# Designing a minibinder for an EthD domain-containing protein

The target is an EthD domain-containing protein: MTGLLGRGALVNWGGVVAEQEDDYNMWHSREHMPERLAVPGFRRGRRGVAPEGTPAARKYFMMYEAVDAEVFISAPYLARLNDPTPWTRRILSAYIEPSRTVCRVVADKGDGVGGWLATLQFWASDVTGLRAFAASDWIDRVMALNGILGASALEGDRALGQQPTAEKTFRESRGDRDRTVDFALLVEGFDQAPTEAAAHGLAAEAEAATGLAPVVTLYRMQHVITNVDVAATA

The starting binder is: DVFDSDDEEVRRIALAMVVFLMEDFGFSLDEAKELVREVLENNDADYDPERMREVRYELYDFGRREFFGARRR

Predicted starting complex, target first:
Amino acid sequence: MTGLLGRGALVNWGGVVAEQEDDYNMWHSREHMPERLAVPGFRRGRRGVAPEGTPAARKYFMMYEAVDAEVFISAPYLARLNDPTPWTRRILSAYIEPSRTVCRVVADKGDGVGGWLATLQFWASDVTGLRAFAASDWIDRVMALNGILGASALEGDRALGQQPTAEKTFRESRGDRDRTVDFALLVEGFDQAPTEAAAHGLAAEAEAATGLAPVVTLYRMQHVITNVDVAATA
Amino acid sequence: DVFDSDDEEVRRIALAMVVFLMEDFGFSLDEAKELVREVLENNDADYDPERMREVRYELYDFGRREFFGARRR
Repeated sequence: MTGLLGRGALVNWGGVVAEQEDDYNMWHSREHMPERLAVPGFRRGRRGVAPEGTPAARKYFMMYEAVDAEVFISAPYLARLNDPTPWTRRILSAYIEPSRTVCRVVADKGDGVGGWLATLQFWASDVTGLRAFAASDWIDRVMALNGILGASALEGDRALGQQPTAEKTFRESRGDRDRTVDFALLVEGFDQAPTEAAAHGLAAEAEAATGLAPVVTLYRMQHVITNVDVAATA
Repeated sequence: DVFDSDDEEVRRIALAMVVFLMEDFGFSLDEAKELVREVLENNDADYDPERMREVRYELYDFGRREFFGARRR
């Protein structure tokens, strides 16, 4: 059984300035996600919040699951973006270091949506090892762990989401902010502790296999909404 | 024009840049397209998929300058 509702995903990590955080959460739940899910091809939206102690730039994780990655450059999506509400315009100044990537789903298993989700972010000049790892039986091993109900692998779309490898390496050496990821692994579970443990075990396994250490961040799912929750509109 | 190119990859990358500007900075579609054209032309990157992807950092900086400039006026 697949956990994600399509073969495309738009993944976003970022922070929100403290004085606008309540407004951001209300906007995101009441207006933003419903508007996006009314766009053809969007199937599910999620927002998660990290525990205290997580760097501000990674406090929030937001994901849209869609039929495929092309949804995120589709004409209906662009038309929606071209008509922002006053609320949306107000929120744009609230973001801290957003990281947004259009991804393709390259491996996926799951039994619905969990209350906790861990993200493993990778930045790499060469993702060949990560592709090989994603195609292995890692997902069956993770799914067998107690308290885990879903796992996925996402590859940044080269045309839509990935930065060029050489330029990314150069920018990182200067301390420049990274705007996209090259690859991500997701782990969903019942509770914080088993999800976090599985994520760190997976990070170690992926590093052993690929030589790449991810950034691991844990999220509590604050809101999940699907296109079924949103009334169809013309 | 990169948005009407016969090369599907050129069109897809250009549209992804437009979406970024609209999502992160709230530019209109026409504004975002013009900014993408300007950034690509200024970096001699238009119509070359590898070069287009290489200049995405310049797009972030350009959008921030245009966004903050417009909001302060």

None of these binders has been made or tested, so every structure and binding effect is a prediction.

## 1. M22→I

M22, in the binder's first helix, rests against the target's L81 and N82. Is M22→I a gain, a loss or neutral for binding? A predicted loss. The variant has no reliable pose, perhaps because short, branched isoleucine cannot copy methionine's flexible reach.

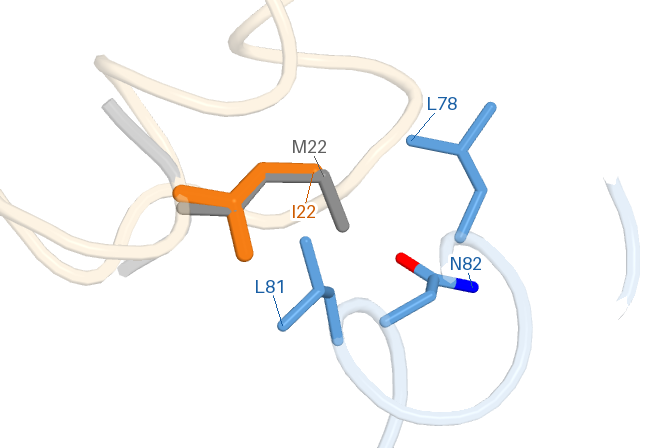
M22→I beside the target's L78, L81 and N82, with the old side chain gray, the new one orange and target residues blue. The close-ups each come from a single predicted structure, whose polar contacts are dashed; some don't hold up in repeat predictions, and the text doesn't count them.

## 2. Y57→F

Y57, in the binder's third helix, leans on the target's R171 and D176. Is Y57→F harmful or helpful? Neither, by prediction, so the parent sequence stays. F57 only grazes the target's Q163, suggesting that tyrosine's hydroxyl and contacts contribute little.

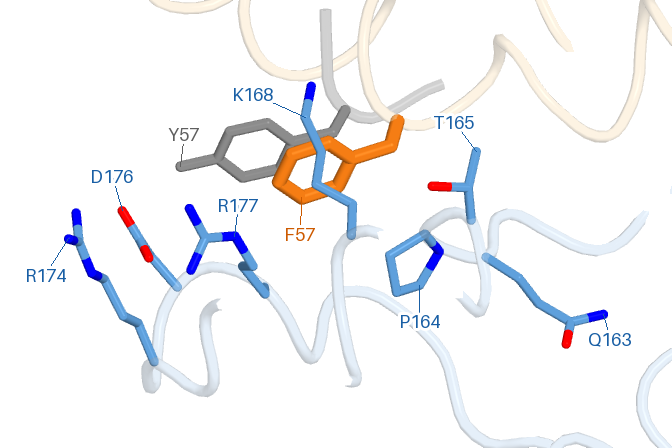
Y57→F near the target's Q163, P164 and D176.

## 3. D24→G

The binder's D24, in helix 1, forms a salt bridge with the target's R100. How does binding shift with D24→G? It is predicted to drop sharply. No convincing pose emerges. The bridge is gone, but the larger problem may be glycine's flexibility, which tends to loosen helices.

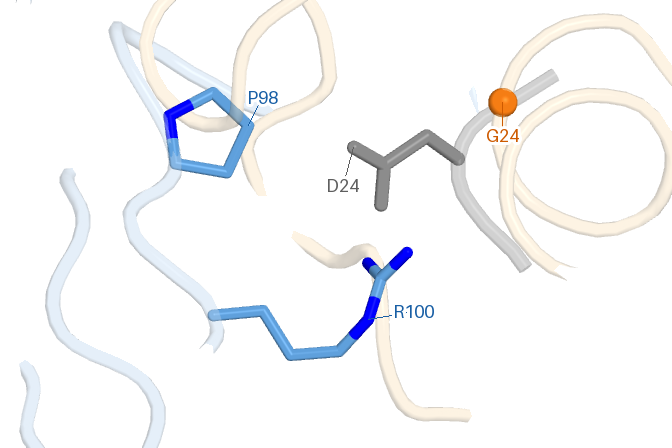
D24→G laid onto the parent's pose, near the target's P98 and R100.

## 4. L29→E

L29, in the binder's second helix, lies against the target's N82 and hydrogen bonds to it through the backbone. Would L29→E bind more weakly or more strongly? More weakly, the prediction says. The pose becomes uncertain, and a charged side chain probably replaces leucine's nonpolar packing poorly.

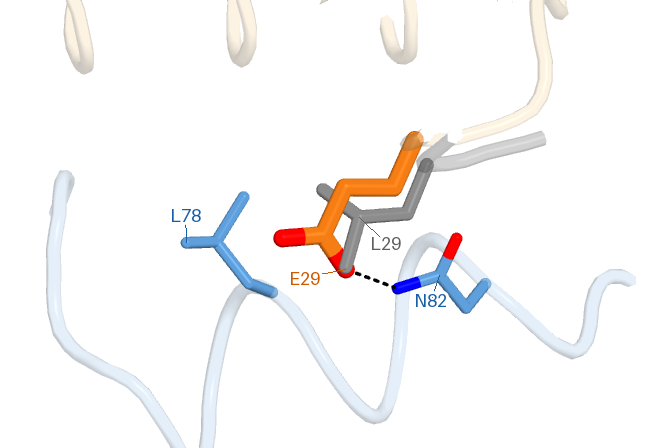
L29→E beside the target's L78 and N82.

## 5. G26→D

G26 sits in a binder loop and just brushes the target's L92. Does G26→D count as a gain, a loss or neither? A computed loss. The variant cannot be placed with confidence. So faint a contact explains little, but the turn may need a backbone shape that comes easily to glycine.

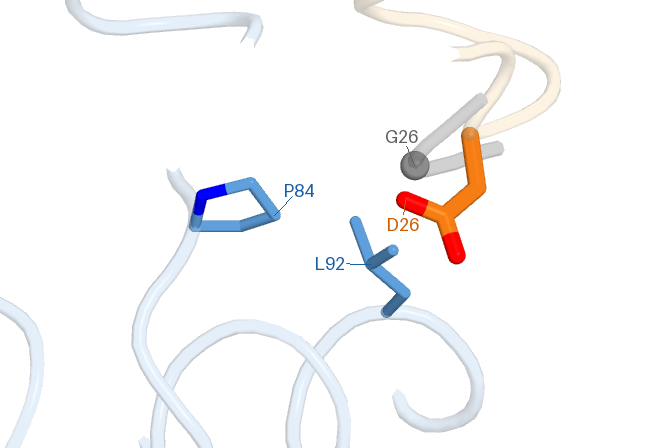
G26→D near the target's P84 and L92.

## 6. V19→E

The binder's V19, in helix 1, nestles among the target's I73, L78 and L81. Does V19→E help or harm? It is expected to do great harm. No dependable pose remains, likely because burying a charge among these greasy side chains is costly.

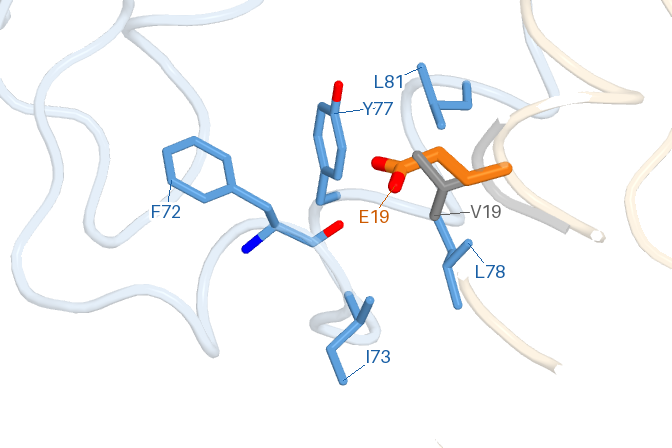
V19→E laid onto the parent's pose, among the target's I73, L78 and L81.

## 7. R53→F

R53, in the binder's third helix, touches the target's P164 and R158, putting two positive charges close together. Which way does R53→F move binding? Upward, by prediction, and this becomes the parent sequence.

F53 lies against the target's R158 and A159. The ring plausibly keeps useful packing while removing the repulsion. The gain comes even though the binder's R12 loses touch with the target's A159, and its R56 loses a hydrogen bond to the target's G161 backbone.

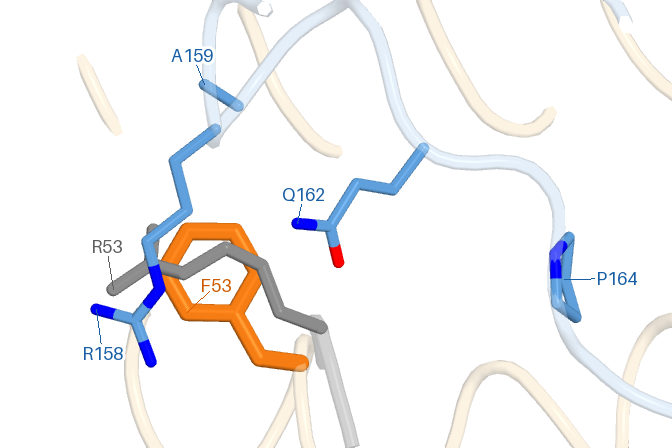
R53→F beside the target's R158, A159 and P164.

## 8. R12→Q

The binder's R12, in helix 1, makes salt bridges with the target's E70 and D157 and rests on I73 and L160. Is R12→Q weaker or stronger than the parent sequence? Weaker, as modelled. Q12 keeps only the I73 contact. Shorter and neutral, glutamine apparently cannot serve this acidic patch.

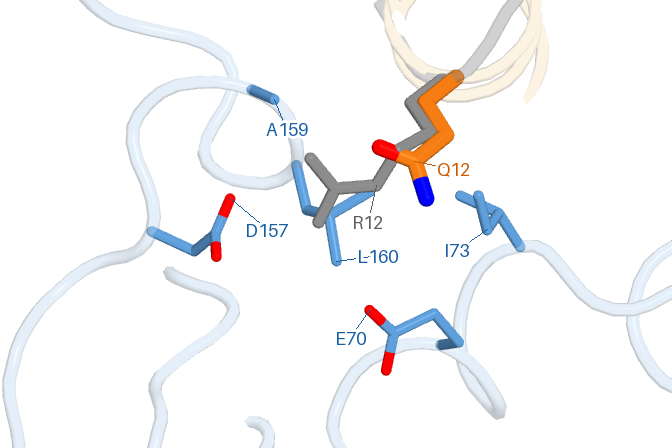
R12→Q near the target's E70, I73, D157 and L160.

## 9. V19→I

In the current parent sequence, V19 contacts the target's I73 and L81. Is V19→I a gain, a loss or a draw? A large predicted loss. The variant finds no trustworthy pose. Isoleucine is nonpolar and only one carbon larger, so this site seems strict about size as well as charge.

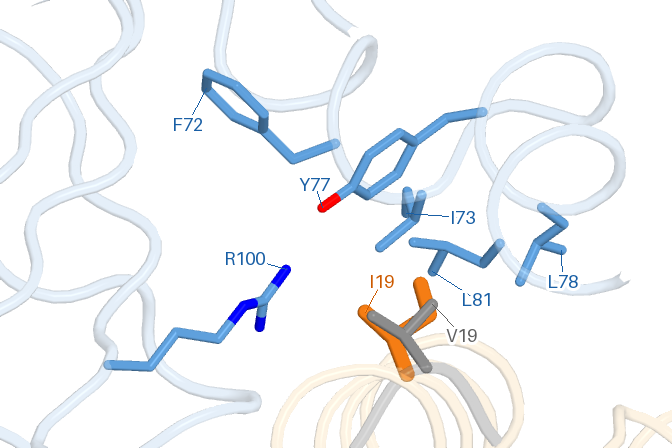
V19→I among the target's F72, I73, Y77 and L81.

## 10. R56→Y

R56, in the binder's third helix, lies along the target's Q162 and P164. Is R56→Y helpful or harmful? Very harmful, according to the prediction. The pose is no longer clear. A stiff ring may be unable to follow this target loop as flexible arginine does.

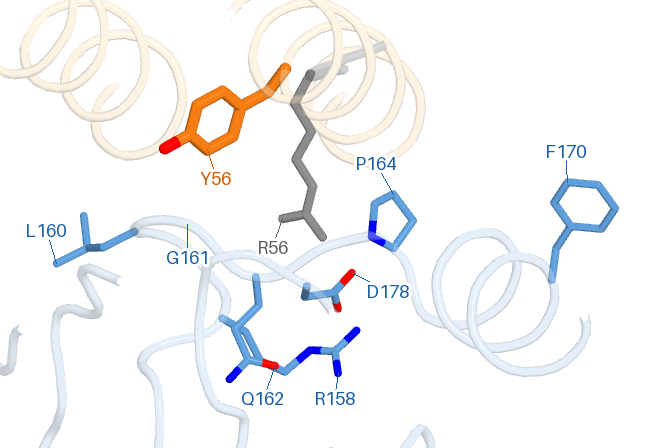
R56→Y near the target's G161, Q162 and P164.

## 11. Y57→D

The binder's Y57 now rests on the target's E167. What happens to binding with Y57→D? It is predicted to rise, and the change joins R53→F in the parent sequence.

The pose shifts, with D57 meeting the target's P164 and hydrogen bonding to the T165 backbone. The binder's L29 also gains contact with the target's L78, its R64 reaches R179, and its R56 regains the G161 bond. A small polar residue seems to let the binder settle better than either aromatic ring does.

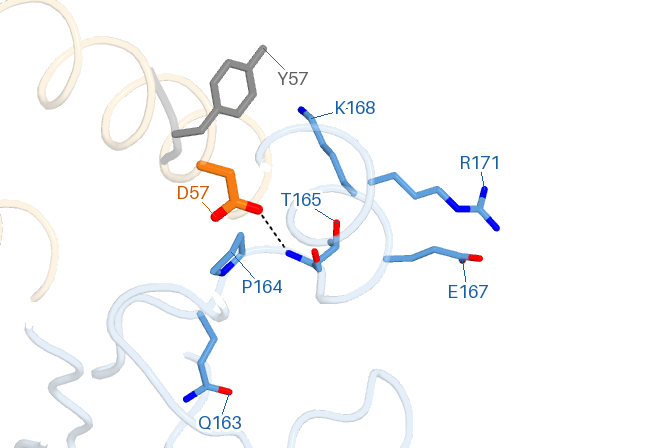
Y57→D beside the target's P164, T165 and E167.

## 12. L29→V

The binder's L29 now touches both L78 and N82 on the target. Would L29→V weaken binding or strengthen it? Weakening is predicted. V29 keeps its N82 contact and backbone hydrogen bond but misses L78, and the binder's R64 leaves the target's R179. Nonpolar character alone seems insufficient without leucine's length.

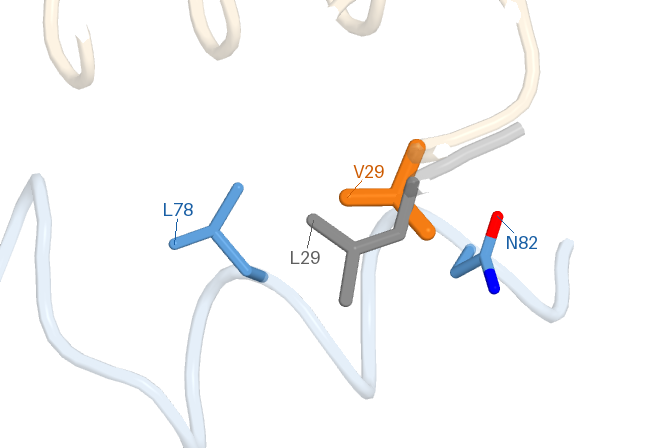
L29→V beside the target's L78 and N82.

## 13. D57→F

The binder's D57 touches the target's P164 and bonds to the T165 backbone. Is D57→F a gain, a loss or neutral? A modelled loss. F57 rests on the target's E167 instead, and the binder's L29 and R64 lose their contacts with L78 and R179. Restoring a ring, which cannot make that hydrogen bond, appears to undo aspartate's benefit.

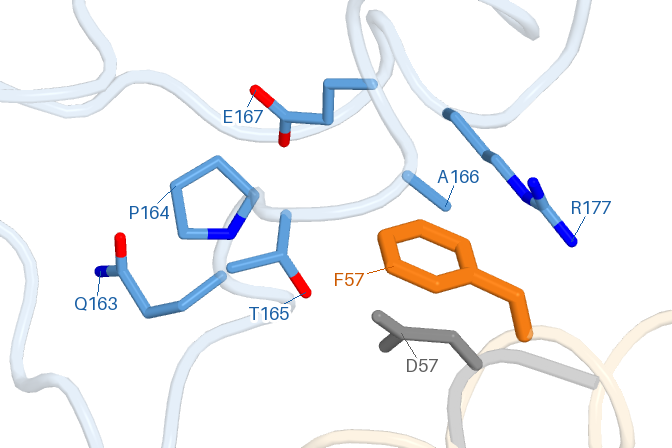
D57→F near the target's P164, T165 and E167.

## 14. L15→N

L15, in the binder's first helix, presses against the target's I73. Does L15→N hurt or help? It is computed to hurt badly. N15 still touches I73, so the contacts alone do not explain the drop. Asparagine is probably too short and polar to cover that surface well.

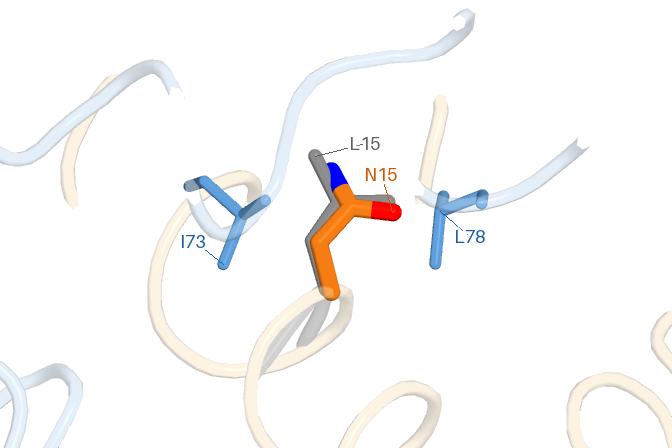
L15→N beside the target's I73 and L78.

## 15. L15→V

Again the binder's L15 starts against the target's I73. How does binding respond to L15→V? It falls steeply in the prediction. V15 keeps that contact, while the target's L78 trades the binder's L29 for V19. Both replacements at position 15 are smaller than leucine and less suited to helices, and either trait could matter.

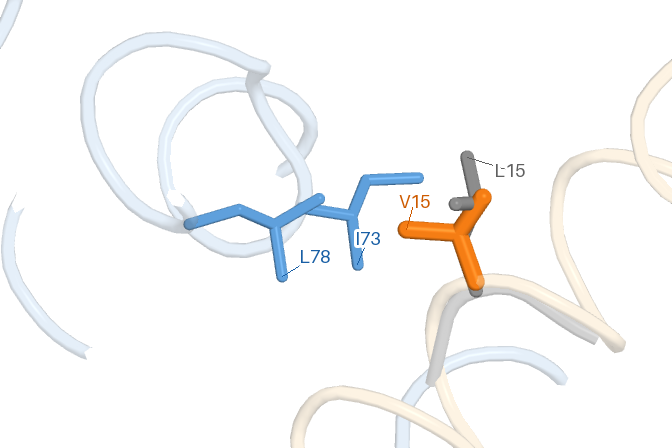
L15→V beside the target's I73 and L78.

## 16. D24→R

The binder's D24 now forms salt bridges with the target's R100 and R179. Would D24→R bind less tightly or more? More tightly, by prediction, and the change is kept.

R24 merely skims the target's L92 and P98, so its own contacts do not explain the gain. The pose shifts: the binder's F20 meets the target's Q163, D57 forms a salt bridge with K168, and R56 trades the G161 backbone for that of Q162. The binder's R64 leaves R179. The old bridges thus look dispensable, and arginine, unlike glycine, should support the helix.

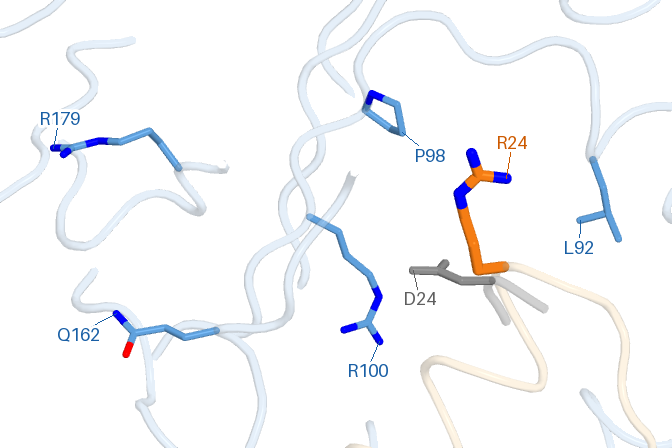
D24→R near the target's L92, P98, R100 and R179.

## What this target wants

The best design carries D24→R + R53→F + Y57→D. It has a confidently modelled interface and is predicted to bind far better than the starting binder.

Its sequence is: DVFDSDDEEVRRIALAMVVFLMERFGFSLDEAKELVREVLENNDADYDPERMFEVRDELYDFGRREFFGARRR

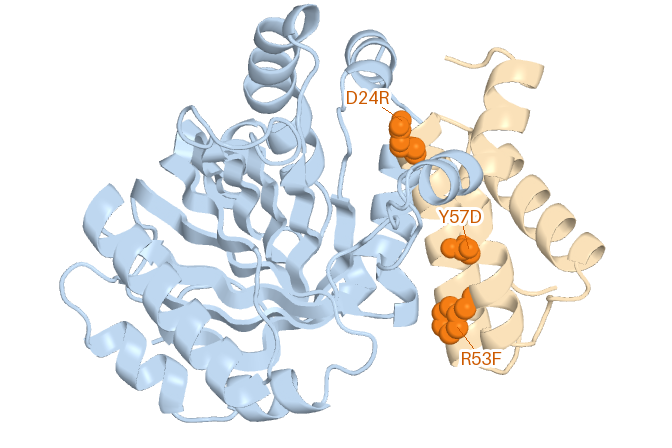
The final complex, with the target pale blue, the binder pale orange and the changed side chains as orange spheres.

The predictions favor closely fitted nonpolar side chains over the target's I73, L78 and L81: leucine at binder positions 15 and 29, valine at 19 and methionine at 22. Even conservative swaps fare poorly here. Alongside them, the binder's R12 pairs with the target's E70 and D157, and its E23, never varied, engages Y77 and R100.

On the binder's third helix, the predictions prefer uncharged phenylalanine at 53 against the target's R158, flexible arginine at 56 along the loop backbone, and aspartate at 57, which ends up paired with the target's K168 and R171.

They also favor glycine in the binder's loop at 26, and arginine at helical position 24. What they discourage is glycine at 24, acidic residues at 19 or 29, smaller side chains at 15, and aromatic rings at 56 or 57.